User: The target is a Rieske domain-containing protein from an unclassified Meiothermus.

Target sequence: MKRRLLLKGLLGLWAGPGAAQQPRVRVAAVSQFPEVGSYVNFSYLNRPATVIRVAKPPHITPQYLQAGPDVYLSGYLRECPHNGCEVRFHPSASTLLVCYCHGSLFRRADGRLEAGVAGEDLPGLRLELEGEDVVVVGLANPA

Starting nanobody, numbered sequentially: QVQLQESGGGLVQPGGSLRLSCAASGTISSDSIMGWYRQAPGKERELVASIIGIDLRFYAESVEGRFTISRDNVKNTLYLQMNSLKPEDTAMYYCRDFESQSWGQGTQVTVSS

Predicted starting complex, target first:
């Protein structure tokens, strides 16, 4: 004789509710991104982060915020997916971001892993425009 | 478009040394990221060493302490000094310019007794 315990009332509580509201954080005014390659570093959820003005992407996808006729912004956590090392801008790496632990390279334009041991792309940020301000409203790719 | 030409490969005994060169032609960002990859038979290309500008260098764990990447921006040339060579270092070695995504044609390194 098989008996199944059915606890129907518990199903309403099991789904992780994305429940921690992801805070909205003002990054900068759009005017602080005067050209492609402009960026602002900041902290989001106590993690290093950046927003970068990138060239017009070949396809406009939700990863980008279009903040003006020729203004496209993309945001990332600056944490290497391999081991959590800080990913940084280097003056000699004008199109890439560099993980200083093992040299993984990520494209500024879309956050994708270009080379190295990281095994994954950089975590993205969701961006919105509030008036003339760029605001982070959450993580784009829940891990 | 950047064109890259590797040289300096050859046959060497275990424990020996080689210096690979990669001459670049065309316009390169003077401080671009460059690197050396290798591909052994039946394996995928792997990044062996990279250099950012003139001073920031990274190495695969398998070659750290034995290989040294460097560049000469006057000659527009990337180098790989390979010391204490092992049979496991046998591969075709390729130079890459990351920003143009250009590759060289490769130079063979063979380490055997």
């Amino acid at each position: 004789m098989k008996r199944r315990l059915l606890l129907k009332g518990l199903l309403g509580l099991w789904a992780g509710p994305g429940a921690a509201q992801q805070p909205r954080v003002r990054v900068a005014a759009v005017s602080q991104f005067p050209e492609v390659g402009s960026y602002v570093n900041f902290s989001y959820l106590n993690r290093p982060a950046t927003v970068i003005r990138v060239a017009k992407p070949p396809h406009i996808t939700p990863q980008y915020l279009q903040a003006g006729p020729d203004v496209y912004l993309s945001g990332y956590l600056r944490e290497c997916p391999h081991n959590g090392c800080e990913v940084r801008f280097h003056p000699s790496a004008s199109t890439l971001l560099v993980c200083y632990c093992h040299g993984s390279l990520f494209r500024r334009a879309d956050g994708r892993l270009e080379a190295g041991v990281a095994g994954e792309d950089l975590p993205g940020l969701r961006l919105e425009l509030e008036g003339e301000d760029v605001v982070v409203v959450g993580l784009a790719n829940p891990a | 478009q950047v064109q890259l030409q590797e040289s300096g490969g050859g046959l060497v005994q275990p424990g020996g040394s080689l210096r690979l060169s990669c001459a670049a032609s065309g316009t390169i960002s003077s401080d671009s990221i460059m690197g050396w990859y290798r591909q052994a038979p039946g394996k995928e290309r792997e990044l062996v060493a990279s250099i950012i500008g003139i001073d920031l260098r990274f190495y695969a764990e398998s070659v750290e302490g034995r290989f040294t990447i460097s560049r000469d921006n006057v000659k527009n040339t990337l180098y790989l000094q390979m010391n204490s060579l092992k049979p496991e270092d046998t591969a075709m070695y390729y130079c890459r310019d990351f920003e143009s995504q250009s590759w060289g044609q490769g130079t063979q390194v063979t380490v055997s007794s």

Model: All structures and binding outcomes here are computed predictions, with no measurements behind them.

User: Binder Ile28, in CDR1, has no steady target contact. Tighter or looser binding after p.Ile28Lys?

Model: Tighter, as predicted, making this variant the running best. Lys28 makes no steady contact either, so any effect seems indirect. Elsewhere, binder Asp31 trades packing for a hydrogen bond with target Ser92, and binder Phe58 reaches target Cys101.

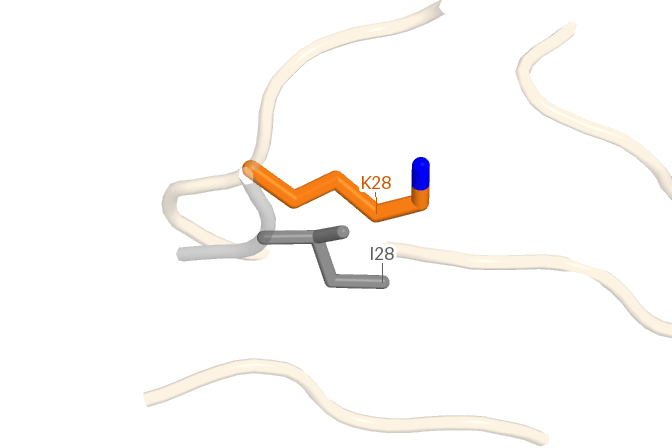
The p.Ile28Lys site, with the old side chain gray and the new orange; target residues, blue in other close-ups, are too distant to appear. In every panel, a dashed line is a polar contact in that particular model; a bond that most other predictions lack is treated as absent in the text.

User: Binder Leu56 in CDR2 rests against target His90 and Tyr100, while binder Glu99 in CDR3 touches target Ala93 and hydrogen-bonds to Ser94 and Thr95. Can p.Leu56Phe with p.Glu99Asp be regarded as beneficial?

Model: No, the pair is predicted to be strongly detrimental. Phe56 keeps only target Tyr100, and the shorter Asp99 only Thr95. This variant alone cannot show which mutation is responsible.

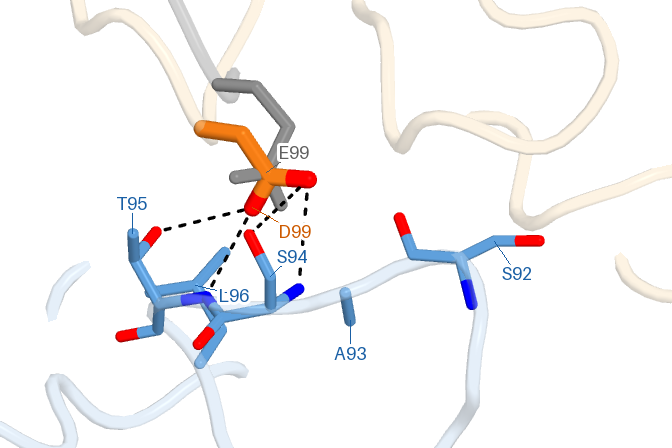
Mutation p.Glu99Asp beside target Ser92 through Leu96.

User: Binder Asp31 hydrogen-bonds to target Ser92. Binder Ile33 touches target Ala93, Leu96 and Leu105, and binder Phe98 touches target Leu96, Leu105, Glu114 and Ala115. Would binding be better or worse after p.Asp31Thr, p.Ile33Gln and p.Phe98Met?

Model: Worse, the predictions suggest. Thr31 loses steady contact, Met98 gives up target Ala115, and Gln33 leaves target Leu105 while hydrogen-bonding to Thr95 and the Leu96 backbone. The new polar contacts may not repay the lost hydrophobic packing.

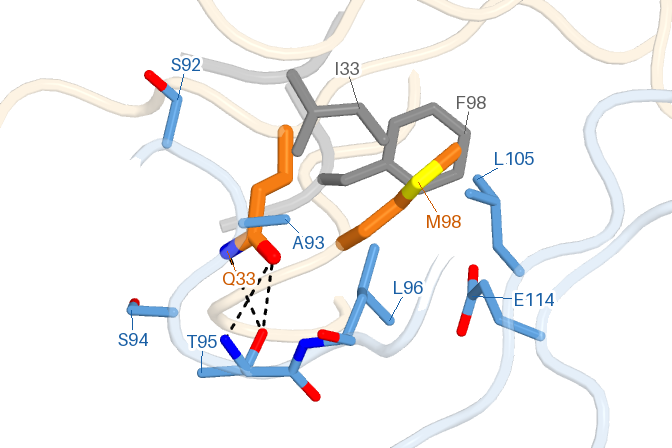
Mutations p.Ile33Gln and p.Phe98Met with target Thr95, Leu96, Leu105 and Glu114.

User: In the binder's CDR1, Ser32 grazes target Ser92 and Met34 has no steady contact; binder Glu99 holds the target's Ala93–Thr95 loop. Hypothetically, would p.Ser32Ile, p.Met34Asn and p.Glu99Asp make binding worse or better?

Model: Better in the model, and all three join the running best. Ile32 forms a backbone-to-backbone hydrogen bond with target Ser92, and binder Asp31 moves its hydrogen bonding to target Ser94. Asn34 stays out of contact, and Asp99 only brushes target Thr95. CDR1 may sit more favorably, but no single mutation can be credited.

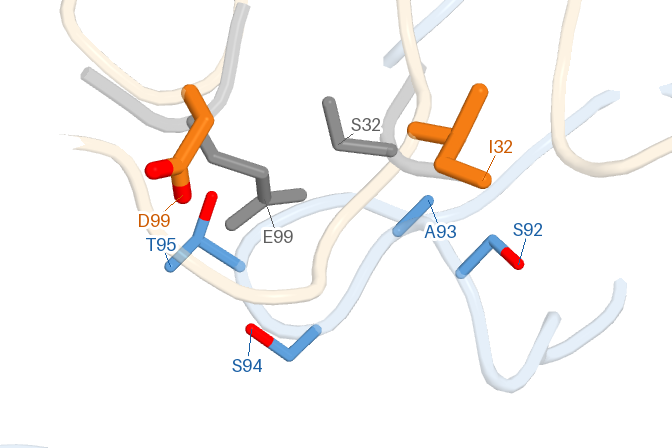
Mutations p.Glu99Asp and p.Ser32Ile along target Ser92 through Thr95.

User: Binder Leu56 still lies against target His90 and Tyr100. Sort p.Leu56Phe alone into one of three bins: stronger binder, weaker binder or no change.

Model: A much weaker binder, by prediction. Phe56 touches both residues, but binder Phe58 loses target Val98, so the larger ring may disturb neighboring packing. This mutation could also account for the earlier setback alongside p.Glu99Asp.

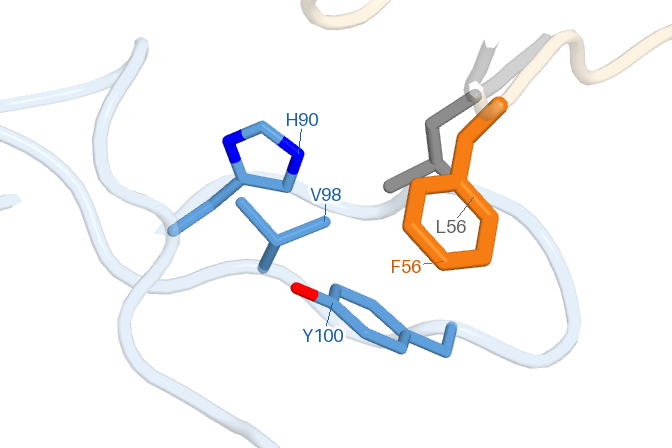
Mutation p.Leu56Phe with target His90, Val98 and Tyr100.

User: Near Leu56, binder Phe58 covers target Val98 and Tyr100 through Gly103. Do p.Leu56Gly and p.Phe58Glu make this a weaker binder?

Model: Yes, it is predicted to be far weaker. The binder cannot be placed reliably, so its new contacts are unknown. Removing one hydrophobic side chain and charging another plausibly strips away much of CDR2's packing.

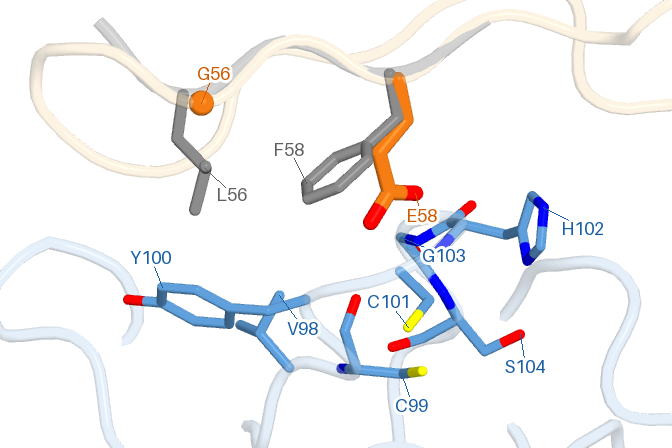
Mutations p.Phe58Glu and p.Leu56Gly, laid onto the earlier pose, beside target Val98 through Ser104.

User: Binder Ile33 contacts target Leu96 and Leu105, and binder Phe58 covers that same Val98–Gly103 patch. Tighter or looser after p.Ile33Asn and p.Phe58Val?

Model: Far looser is the prediction, again without a trustworthy pose. Polar asparagine probably suits the target's leucines poorly, and valine offers less surface than an aromatic ring, though the two effects are not separated.

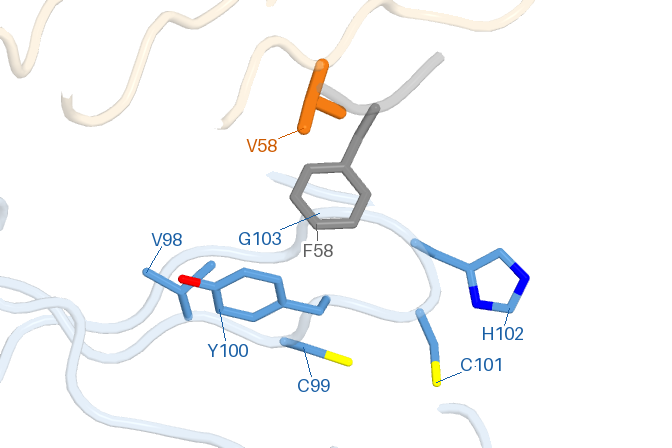
Mutation p.Phe58Val beside target Val98 through Gly103.

User: Binder Asp55, in CDR2, makes no lasting target contact. Can p.Asp55Glu be regarded as beneficial?

Model: No, it is computed to be inconsequential and is not kept. The longer Glu55 touches and hydrogen-bonds to target His90, but that may only offset the cost of shedding water and restraining a flexible side chain.

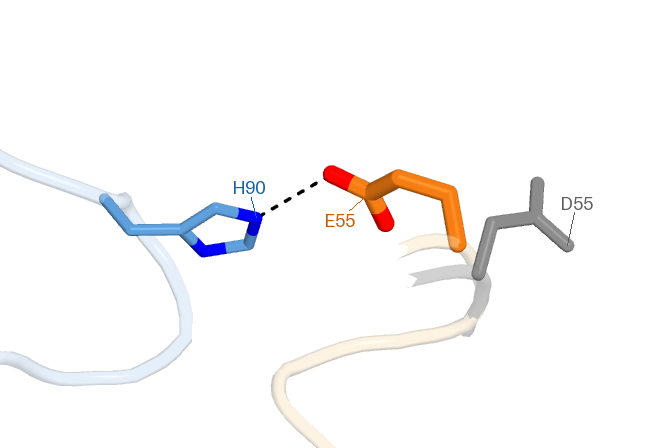
Mutation p.Asp55Glu with target His90.

User: Binder Asp31 lies along target Ser92 through Ser94, hydrogen-bonding to the last. Binder Gly53, in CDR2, skims target His90 and Ser92. Would binding be better or worse after p.Asp31Leu and p.Gly53Asp?

Model: Better, according to the model, and this becomes the running best. The pose shifts: Leu31 has no steady contact, while Asp53 presses against target His90 and hydrogen-bonds to it. Binder Ile33 gains target His90 and Ala93, and binder Ile32 loses its backbone bond. A short carboxylate plausibly suits the histidine, although either mutation could drive the gain.

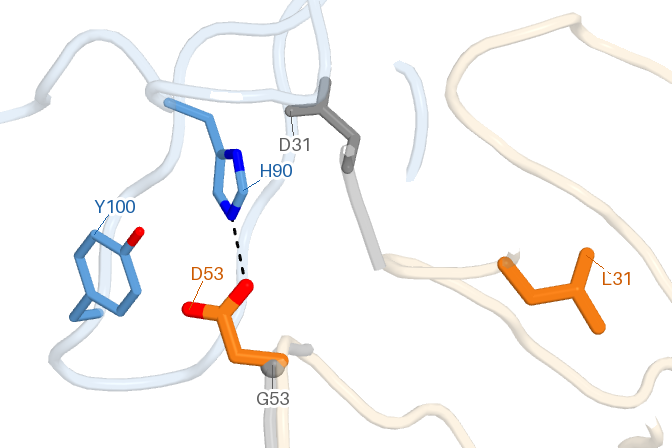
Mutations p.Asp31Leu and p.Gly53Asp with target His90 and Tyr100, the old binder laid onto the new pose.

User: Binder Asp99 now touches target Ala93 and Thr95, hydrogen-bonding to Thr95 and the Ser94 backbone. Hypothetically, would p.Asp99Val make binding worse or better?

Model: Worse, as modelled. Val99 retains only target Ala93, and binder Ile33 loses some packing. Valine's side chain cannot hydrogen-bond, which likely matters against this polar loop.

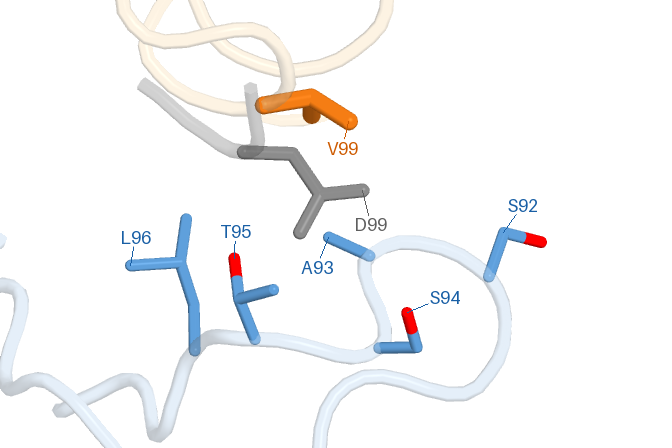
Mutation p.Asp99Val beside target Ser92 through Leu96.

User: Binder Gln101, in CDR3, just reaches target Arg107 and Glu114. Where does p.Gln101Asn belong: stronger binder, weaker binder or no change?

Model: Weaker binder, by prediction. Asn101 makes the same marginal contacts, which leaves the result locally unexplained. Elsewhere, binder Ile33 loses target Ala93 and binder Phe98 loses target Glu114, hinting at an indirect effect.

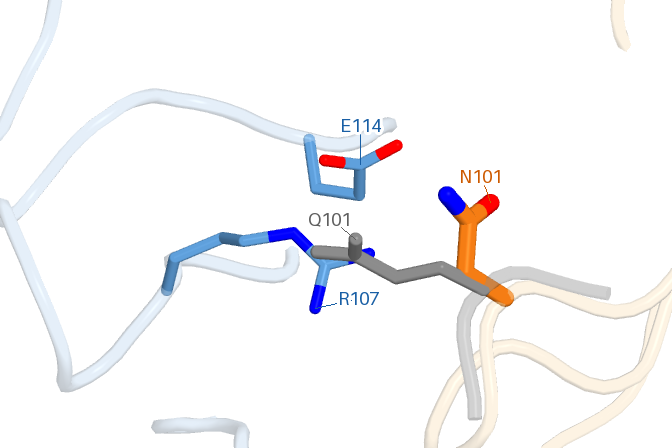
Mutation p.Gln101Asn with target Arg107 and Glu114.

User: Binder Ile52, in CDR2, nestles against target Val98, Tyr100 and Gly103. Does p.Ile52Gln make this a weaker binder?

Model: Yes, it is expected to be much weaker. Gln52 touches target Gly103 and hydrogen-bonds to its backbone, but loses Val98 and Tyr100. An amide seems a poor substitute for a branched hydrocarbon on this largely nonpolar surface.

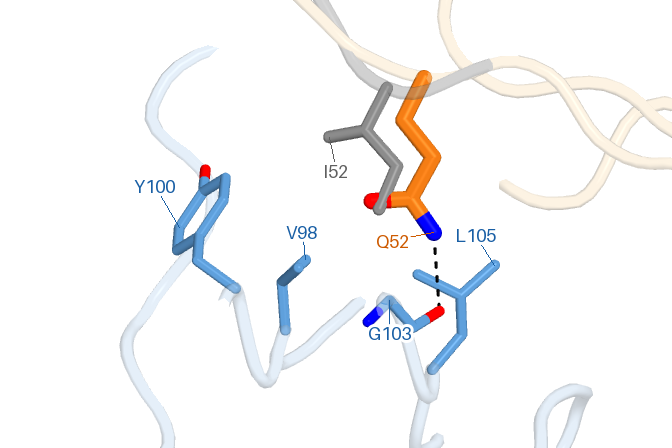
Mutation p.Ile52Gln with target Val98, Tyr100, Gly103 and Leu105.

User: Binder Phe98 lies against target Leu105, Glu114 and Ala115. Tighter or looser after p.Phe98Lys?

Model: Far looser in the prediction, with a different pose. Lys98 forms a salt bridge with target Glu114 but sits near the positive Arg107. Lost ring packing and charge repulsion probably outweigh the new pairing.

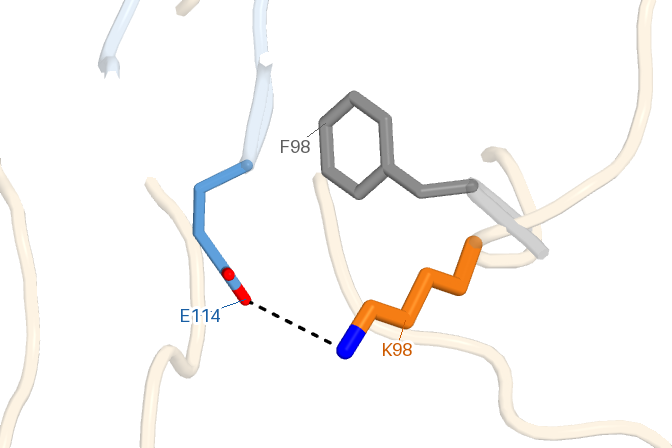
Mutation p.Phe98Lys with target Glu114, the old binder laid onto the new pose.

User: Binder Asp53 bonds to target His90, binder Arg96 forms a salt bridge with target Glu114, and binder Phe98 packs as before. Can p.Asp53Asn, p.Arg96Lys and p.Phe98Leu together be regarded as beneficial?

Model: No, they are predicted to be severely detrimental. Asn53 loses target His90, Lys96 scarcely reaches target Glu114, and Leu98 keeps only target Leu105. Each substitution looks conservative, yet exact charge, reach and shape may matter; their individual costs are unresolved.

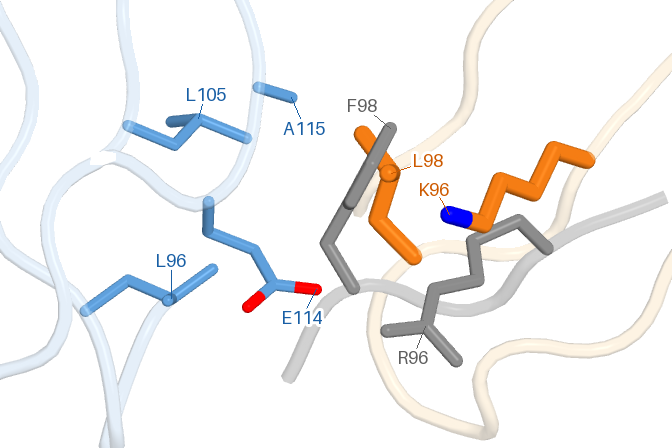
Mutations p.Phe98Leu and p.Arg96Lys with target Leu96, Leu105, Glu114 and Ala115.

User: Binder Ile33 sits among target His90, Ala93, Leu96 and Leu105. Would binding be better or worse after p.Ile33Phe?

Model: Neither; predicted binding is similar, so Ile33 stays. Phe33 keeps those partners and adds target Val98, while binder Ile52 loses target Val98 and Tyr100. The ring may simply redistribute the packing.

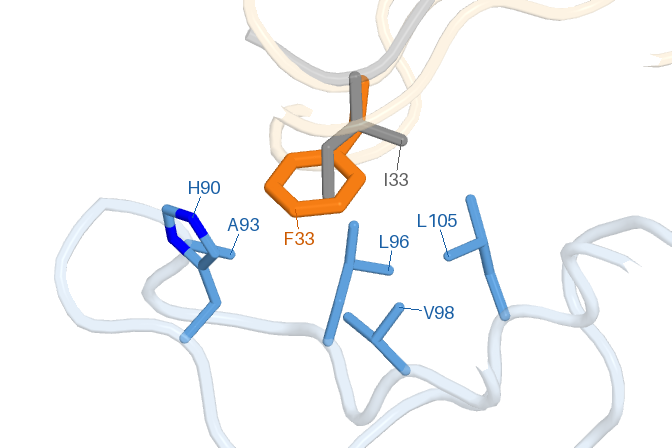
Mutation p.Ile33Phe with target His90, Ala93, Leu96, Val98 and Leu105.

User: Binder Ile32 now only grazes target His90 and Ala93. Hypothetically, would the reversion p.Ile32Ser make binding worse or better?

Model: Neither better nor worse, as computed, and the running best keeps Ile32. Ser32 lightly brushes target His90, Ser92 and Ala93, suggesting that this side chain matters little in the current pose.

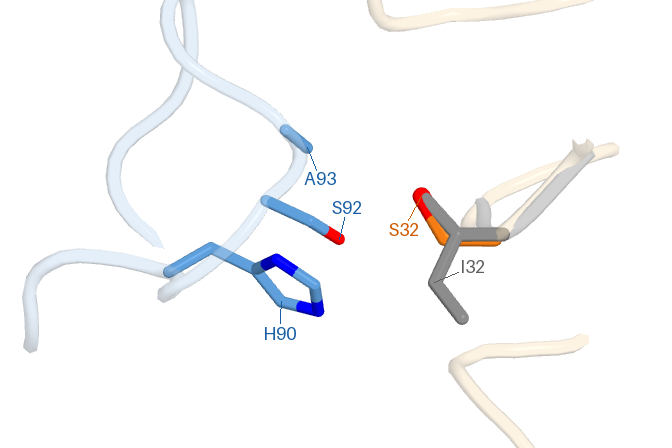
Mutation p.Ile32Ser with target His90, Ser92 and Ala93.

User: Which design is best overall, and what does this target want from a binder?

Model: The best carries p.Ile28Lys, p.Asp31Leu, p.Ser32Ile, p.Met34Asn, p.Gly53Asp and p.Glu99Asp. It is predicted to bind far better than the start, with a confidently modelled interface.

Final sequence: QVQLQESGGGLVQPGGSLRLSCAASGTKSSLIINGWYRQAPGKERELVASIIDIDLRFYAESVEGRFTISRDNVKNTLYLQMNSLKPEDTAMYYCRDFDSQSWGQGTQVTVSS

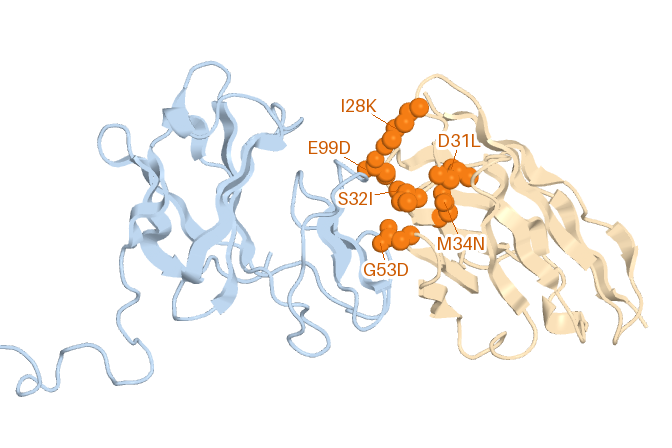
The final complex, target pale blue and binder pale orange, with side chains that differ from the start as orange spheres.

The predictions favor hydrophobic binder side chains across the target's strands and adjoining loops: isoleucine or phenylalanine at 33 against target Leu96 and Leu105, Ile52 against Val98 and Tyr100, Leu56 against Tyr100, Phe58 against His102 and Gly103, and Phe98 against Leu105 and Ala115. Around these, they favor polar partners: binder Asp53 for target His90, Asp99 for Ser94 and Thr95, and Arg96 for Glu114. Support for binder positions 53, 58 and 96 comes only from contacts and combined mutations.

They disfavor glutamine at binder position 52, phenylalanine at 56, lysine at 98, valine at 99 and asparagine at 101. Above all, they argue against trading hydrophobic packing for a new hydrogen bond or salt bridge.